Substitutions in a nanobody designed against a bacterial cold-shock domain

The starting design was a 123-residue nanobody modelled against a bacterial CSD (cold-shock domain) protein. It sat across the target's strands and neighbouring loops, using framework residues as well as CDR2 and CDR3. All structures and binding changes described here were computed, and none was observed in an experiment.

Target sequence: MPPRAAGTVRWFDGSRGYGYIRSENGQEIFVHYTSIMGGGIQNLHEGDRVEFALEETVRGLQATQVVRLN

Starting nanobody: ELQLVESGGGLVQAGGSLTVSCAASGFTLSKYNAGWSRQAPGKERELVAMILPNGKTNYADTVEGRFTISRDNAKNTLYLQMNSLKPEDTAMYYCVAIPPLDTLLGPEGDDYWGQGTQVTVSG

This is the structural model for those sequences.
């Protein structure tokens, strides 16, 4: 079970389906709409509070299993 | 030269159907997350349908069950079949190709956009 982290959406481009989360420890974490729980094309908005699993990739940190907490 | 060119837009009555298409040149469309975003007057552009390299499709809630995205790899062409059209579907429809998750580097990645095709739903 990957550890869960929390953060705030810095920005999300709904026309492209991706953006970035700033974690509570200050890391910038990439998020793609396919990683947002709820199915289909899901959006986030600047300032949304989220919980997610961190995944390290060759390109950097990526959020998975993203859930909006608001 | 890398291009996405949309066609097939037009005027259609509410409840009607329309297919728009997008021909890609200069790159292999099936290696990208290919999709359709739309922009209605006075609104922000929104992603409505996506087809991934593995063929999986995703839809915005506002169009699910009414729109079908497909890709013809031999023709390097993306399609959006729009059924049960509503006046709210009136928008400029843009074809977009976005690098898959493995290659995304942030907001300045190598995404490609068409110039758009207008769909107007009356009634």
């Amino acid at each position: 079970m990957p550890p869960r982290a929390a953060g705030t959406v810095r920005w999300f481009d709904g026309s492209r389906g991706y953006g970035y989360i700033r974690s509570e420890n200050g890391q910038e974490i990439f998020v793609h709409y396919t990683s947002i729980m709820g199915g289909g094309i899901q959006n986030l908005h600047e300032g949304d509070r989220v919980e997610f699993a961190l995944e390290e990739t060759v390109r950097g940190l990526q959020a998975t299993q993203v859930v909006r907490l608001n | 030269e890398l291009q996405l060119v949309e066609s097939g837009g037009g005027l259609v009555q509410a409840g009607g159907s329309l297919t728009v298409s997008c021909a890609a040149s200069g790159f292999t469309l099936s290696k990208y997350n290919a999709g359709w975003s739309r922009q209605a007057p006075g609104k922000e552009r929104e992603l409505v349908a996506m087809i991934l390299p593995n063929g999986k499709t995703n839809y915005a809630d506002t169009v699910e069950g009414r729109f079908t995205i497909s890709r013809d790899n031999a023709k390097n062409t993306l399609y959006l079949q729009m059924n049960s059209l509503k006046p709210e579907d009136t928008a400029m429809y843009y074809c977009v190709a976005i690098p898959p998750l493995d290659t995304l580097l942030g907001p300045e990645g190598d995404d490609y956009w068409g110039q758009g095709t207008q769909v107007t739903v009356s009634g």

Numbering runs sequentially along each chain and does not follow an antibody scheme. The binder's framework residues Ser37, Arg45, Leu47 and Trp113 gathered around the target's Gly14 to Arg16 loop. CDR2 met target Tyr33 and Ile41, while CDR3 covered target Tyr18, Phe30 and His32 and formed a salt bridge with Arg16. Each design was made from the best one so far, which I call the parent sequence, and was compared with it.

The first design combined M50W and Y59F in CDR2. Met50 had rested against target Tyr33, and Tyr59 had shared a backbone-to-backbone hydrogen bond with target Ile41. This variant was predicted to bind less tightly than the parent sequence. It gave no reliable pose, so its contacts could not be read. Since phenylalanine can make the same backbone bond, I would suspect the bulky tryptophan, but the two substitutions were not separated.

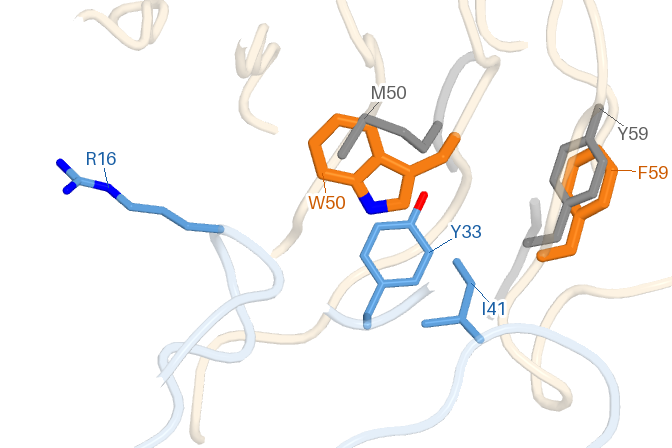
M50W and Y59F near target Arg16, Tyr33 and Ile41, with old side chains in gray, new ones in orange and target residues in blue. The close-ups each come from a single predicted structure, whose polar contacts are dashed; some don't hold up in repeat predictions, and the text doesn't count them.

Next came N58T in CDR2 with D111W in CDR3. Asn58 had hydrogen-bonded to target Tyr33 and lain against both it and Ile41, while Asp111 had supplied the salt bridge to target Arg16. Carrying these, the binder was expected to attach less firmly. Its placement was uncertain. Tryptophan cannot form a salt bridge and threonine has less reach than asparagine, so either could have been responsible.

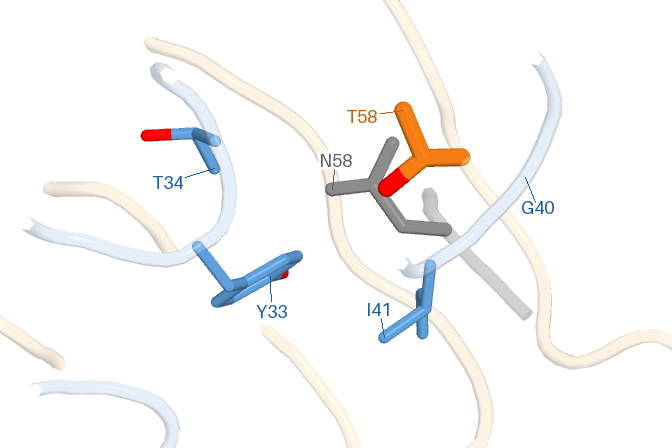
N58T beside target Tyr33, Thr34, Gly40 and Ile41.

T103E changed a CDR3 threonine that had only grazed target Arg59. Its computed affinity came out even with that of the parent sequence, and it was not kept. The glutamate made no lasting contact with the target. An opposite charge nearby does not guarantee a salt bridge, and here both side chains may simply have stayed solvated.

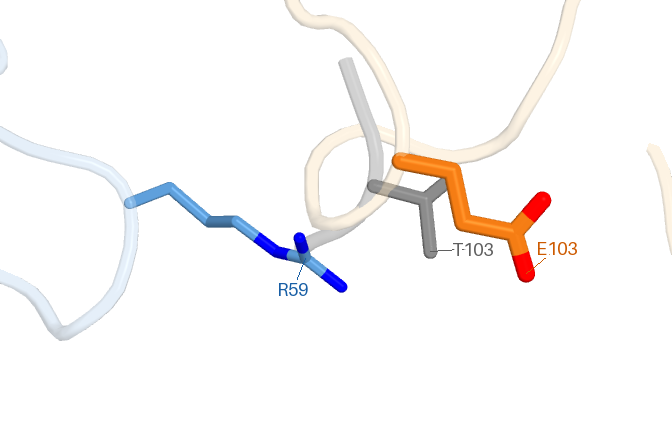
T103E with target Arg59.

G106Y put an aromatic ring on a CDR3 glycine that had brushed target Tyr20. In the model, the binder appeared to hold about as tightly as before, so the parent sequence stayed. Tyr106 settled against target Phe30, but binder Leu104 lost its contact with target Tyr18. The gain and the loss plausibly cancelled.

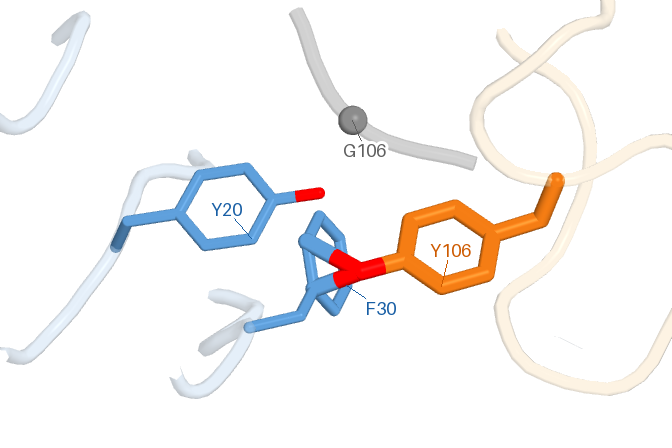
G106Y near target Tyr20 and Phe30, with the old binder laid onto the new pose.

Another design paired M50F with T103Q, replacing the methionine against target Tyr33 and the threonine at the fringe of target Arg59. The predicted effect was to reduce binding, and no dependable pose emerged. Position 103 had already tolerated glutamate, which pointed toward the ring at position 50 without establishing it as the cause.

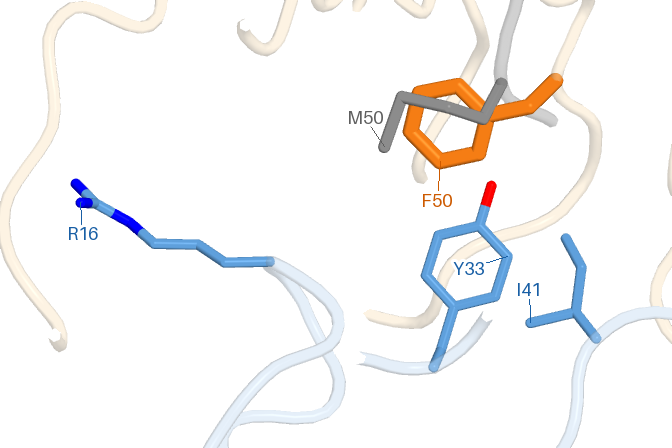
M50F among target Arg16, Tyr33 and Ile41.

N58I and D111E changed the asparagine bonded to target Tyr33 and the aspartate paired with target Arg16. This variant was modelled as a weaker binder than the parent sequence, and it could not be placed with confidence. Isoleucine has no side-chain hydrogen-bonding group, and glutamate carries its charge one carbon farther out than aspartate. Either change might have upset a polar contact.

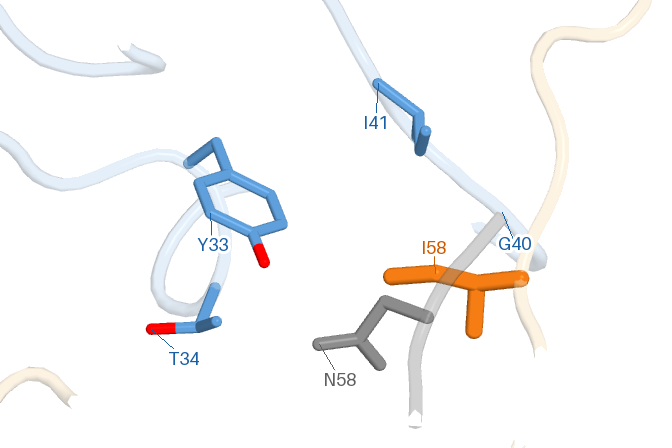
N58I beside target Tyr33, Thr34, Gly40 and Ile41.

L101P replaced a CDR3 leucine lying on target Phe30 and His32. With proline there, the binder was expected to attach with about equal firmness, and the substitution was not carried forward. Pro101 kept the His32 contact and made a backbone hydrogen bond to target Gln62, while binder Asn33 and Asp111 gained hydrogen bonds to target His32 and Tyr18, respectively. However, position 101 left Phe30, binder Leu104 came off Tyr18 and Phe30, and Asp111 lost its close packing against target Arg16. The loop seemed to have traded packing for hydrogen bonds with no net benefit.

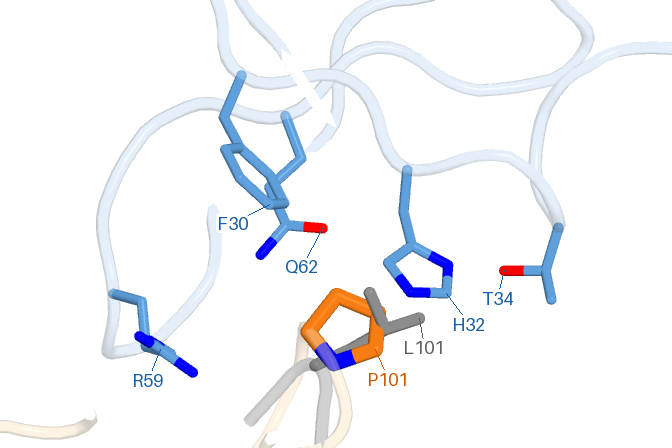
L101P with target Phe30, His32, Thr34, Arg59 and Gln62.

P107G altered a CDR3 proline that had no persistent contact with the target. Its predicted affinity came out far ahead, and this design became the parent sequence. Gly107 made no steady contact either, but binder Leu105 now reached target Gln62. Proline restricts the backbone and glycine frees it, so the loop may have been able to seat its other residues better. The contact change alone hardly explained so large a gain.

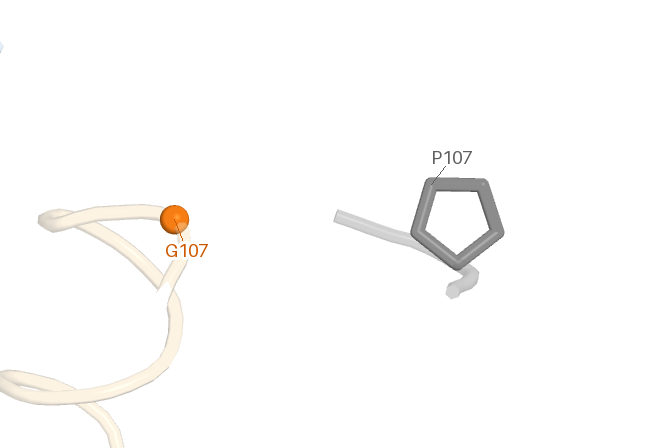
P107G with the old binder laid onto the new pose and no target residue close enough to draw.

On that background, M50E put an acid in place of the methionine resting on target Tyr33. The binder appeared to hold more tightly in the model, and M50E joined P107G in the parent sequence. Glu50 still lay against Tyr33 and now hydrogen-bonded to it too. Glutamate is unbranched and similar in length to methionine, so it probably preserved the fit while giving the tyrosine a polar partner.

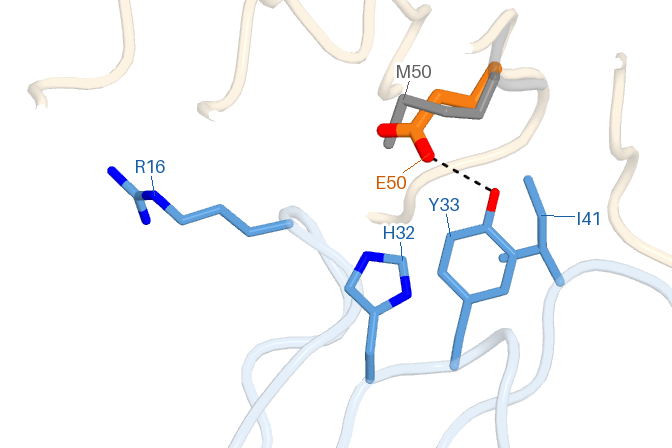
M50E among target Arg16, His32, Tyr33 and Ile41.

E108Q removed the charge from a CDR3 glutamate that had no stable partner on the target. It did essentially nothing to predicted binding and was left behind. Gln108 found no partner either, suggesting that this charge mattered little to the interface.

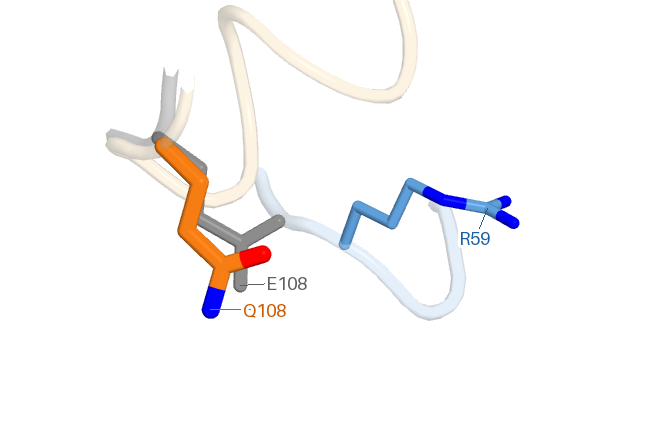
E108Q with target Arg59.

L104F enlarged the CDR3 leucine that sat on target Tyr18 and Phe30. The variant was predicted to bind less tightly than the parent sequence. Phe104 touched the same residues, so the contacts did not explain the loss. A flat, rigid ring may have fitted those aromatics less comfortably than leucine did.

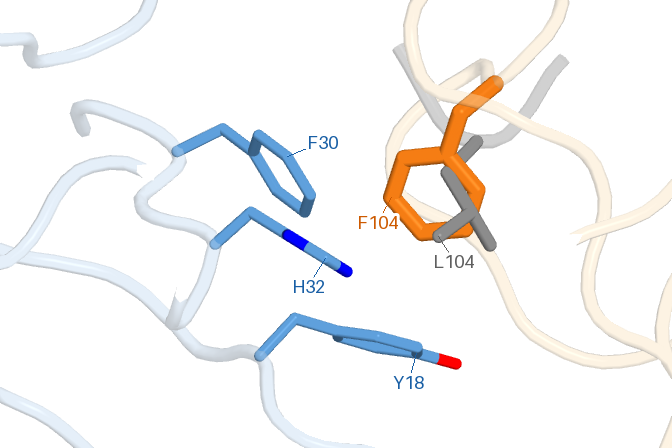
L104F against target Tyr18, Phe30 and His32.

L104V shortened that same leucine on target Tyr18 and Phe30. Carrying valine, the binder was expected to attach less firmly. Val104 reached only Phe30, and neighbouring Leu105 lost its contacts with target Arg59 and Gln62. Together with the phenylalanine result, this suggested a site that depended on leucine's length and shape as well as its hydrophobicity.

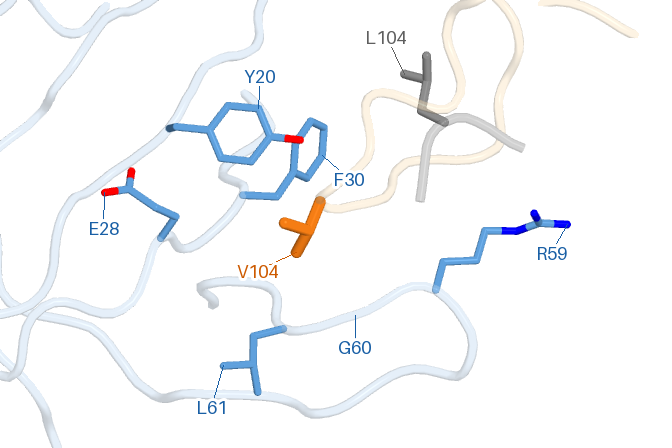
L104V near target Tyr20, Phe30, Arg59 and Leu61, with the old binder laid onto the new pose.

N33M in CDR1 came together with E50Y. The binder's Asn33 had only skimmed target His32, whereas Glu50 had both touched and hydrogen-bonded to target Tyr33. Computed affinity came out far behind that of the parent sequence, with no trustworthy pose. Every design with an aromatic residue at position 50 had now fared worse, although each had also carried a second substitution.

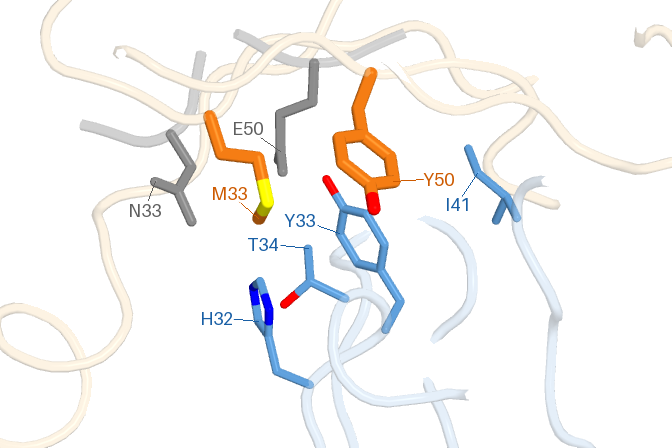
E50Y and N33M with target His32, Tyr33, Thr34 and Ile41.

N33H and N58Y replaced the asparagine at the edge of target His32 and the one that bonded to target Tyr33 and touched Ile41. With both, the modelled binder appeared to hold far less tightly. His33 still only skimmed His32. Tyr58 spread over target Tyr33, Thr34, Gly40 and Ile41, but the hydrogen bond was gone. The wider contact may have been a poor exchange for that bond, though His33 could have contributed to the loss.

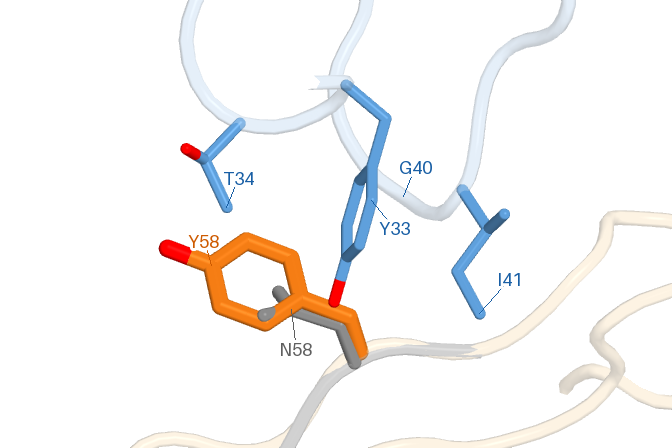
N58Y beside target Tyr33, Thr34, Gly40 and Ile41.

E50L, made alone, exchanged the glutamate bonded to target Tyr33 for a hydrophobic side chain. It greatly reduced predicted binding. Leu50 touched target Tyr33 and Ile41 without the hydrogen bond, binder Leu47 lost its contact with Tyr33, and binder Asp102 gained one with target Arg59. Since glutamate had outperformed both methionine and leucine, its polar interaction with Tyr33 was the likely advantage.

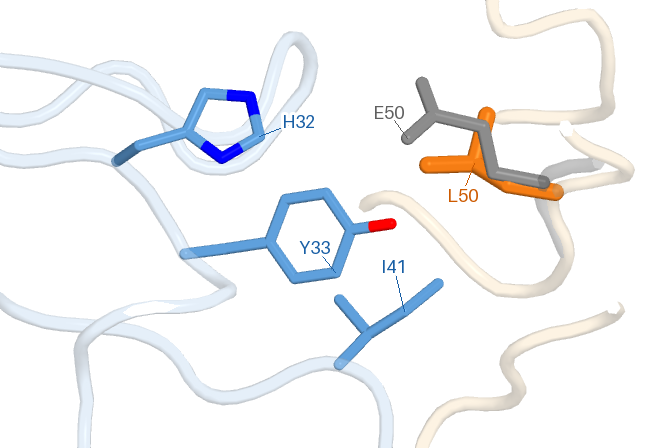
E50L among target His32, Tyr33 and Ile41.

L101I and L105I swapped two CDR3 leucines for their isomer. In the parent sequence, Leu101 had rested on target Phe30, and Leu105 on target Phe30, Arg59 and Gln62. The variant was predicted to bind more tightly, and both substitutions were kept. Those contacts persisted, while Ile101 also reached target His32 and Ile105 added target Gly60. Branching closer to the backbone may have suited this surface, but neither substitution could be credited alone.

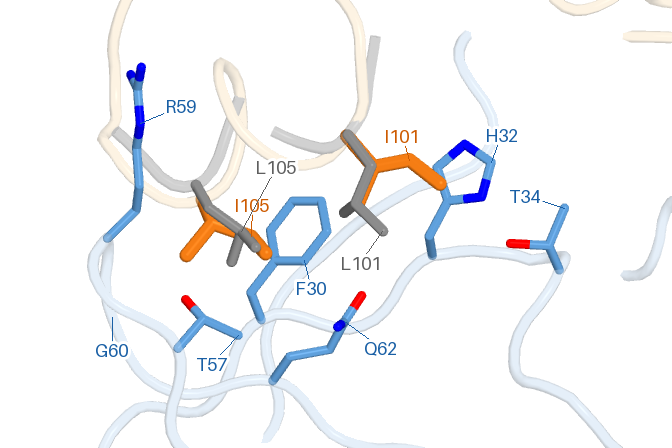
L101I and L105I with target Phe30, His32, Arg59, Gly60 and Gln62.

The best design overall carried M50E, L101I, L105I and P107G. It was predicted to bind far better than the starting nanobody, and its interface was modelled with confidence.

Final nanobody: ELQLVESGGGLVQAGGSLTVSCAASGFTLSKYNAGWSRQAPGKERELVAEILPNGKTNYADTVEGRFTISRDNAKNTLYLQMNSLKPEDTAMYYCVAIPPIDTLIGGEGDDYWGQGTQVTVSG

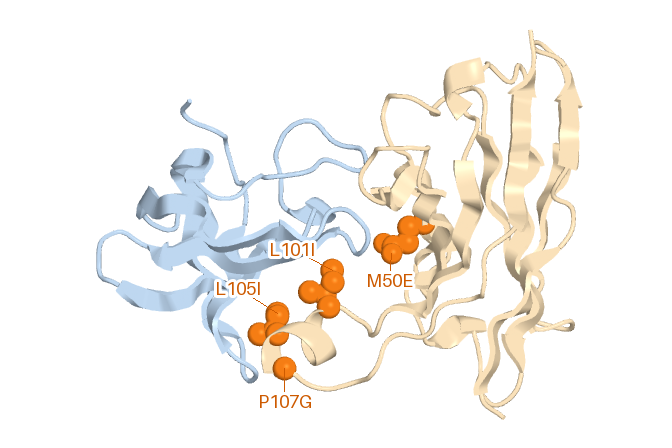
The whole final complex, with the target in pale blue, the binder in pale orange and side chains that differ from the start as orange spheres.

For this target, the predictions favored slim polar side chains around its Tyr33, with binder Glu50 and Asn58 each lying against that residue and hydrogen-bonding to it. Over the target's Tyr18, Phe30 and His32, and toward its Arg59 and Gln62, they favored medium-sized aliphatic residues: isoleucine at binder positions 101 and 105, and leucine at 104. Glycine was much preferred to proline at 107, probably through its effect on the loop.

The modelled interface also retained binder Asp111 as the charge partner of target Arg16, with Ile98 and Trp113 alongside. Binder Ser37, Arg45 and Leu47 held the target's Gly14 and Ser15, and the backbone of binder Tyr59 bonded to target Ile41. None of these positions was varied alone, including Arg45, which ended up near the like charge of target Arg16.

The predictions argued against leucine at binder position 50 and against phenylalanine or valine at 104. Less certainly, because the evidence came from paired substitutions, they also disfavored aromatics at 50 and replacing Asn58 or Asp111. Changing the charge at 103 or 108, or adding a ring at 106, brought no predicted benefit.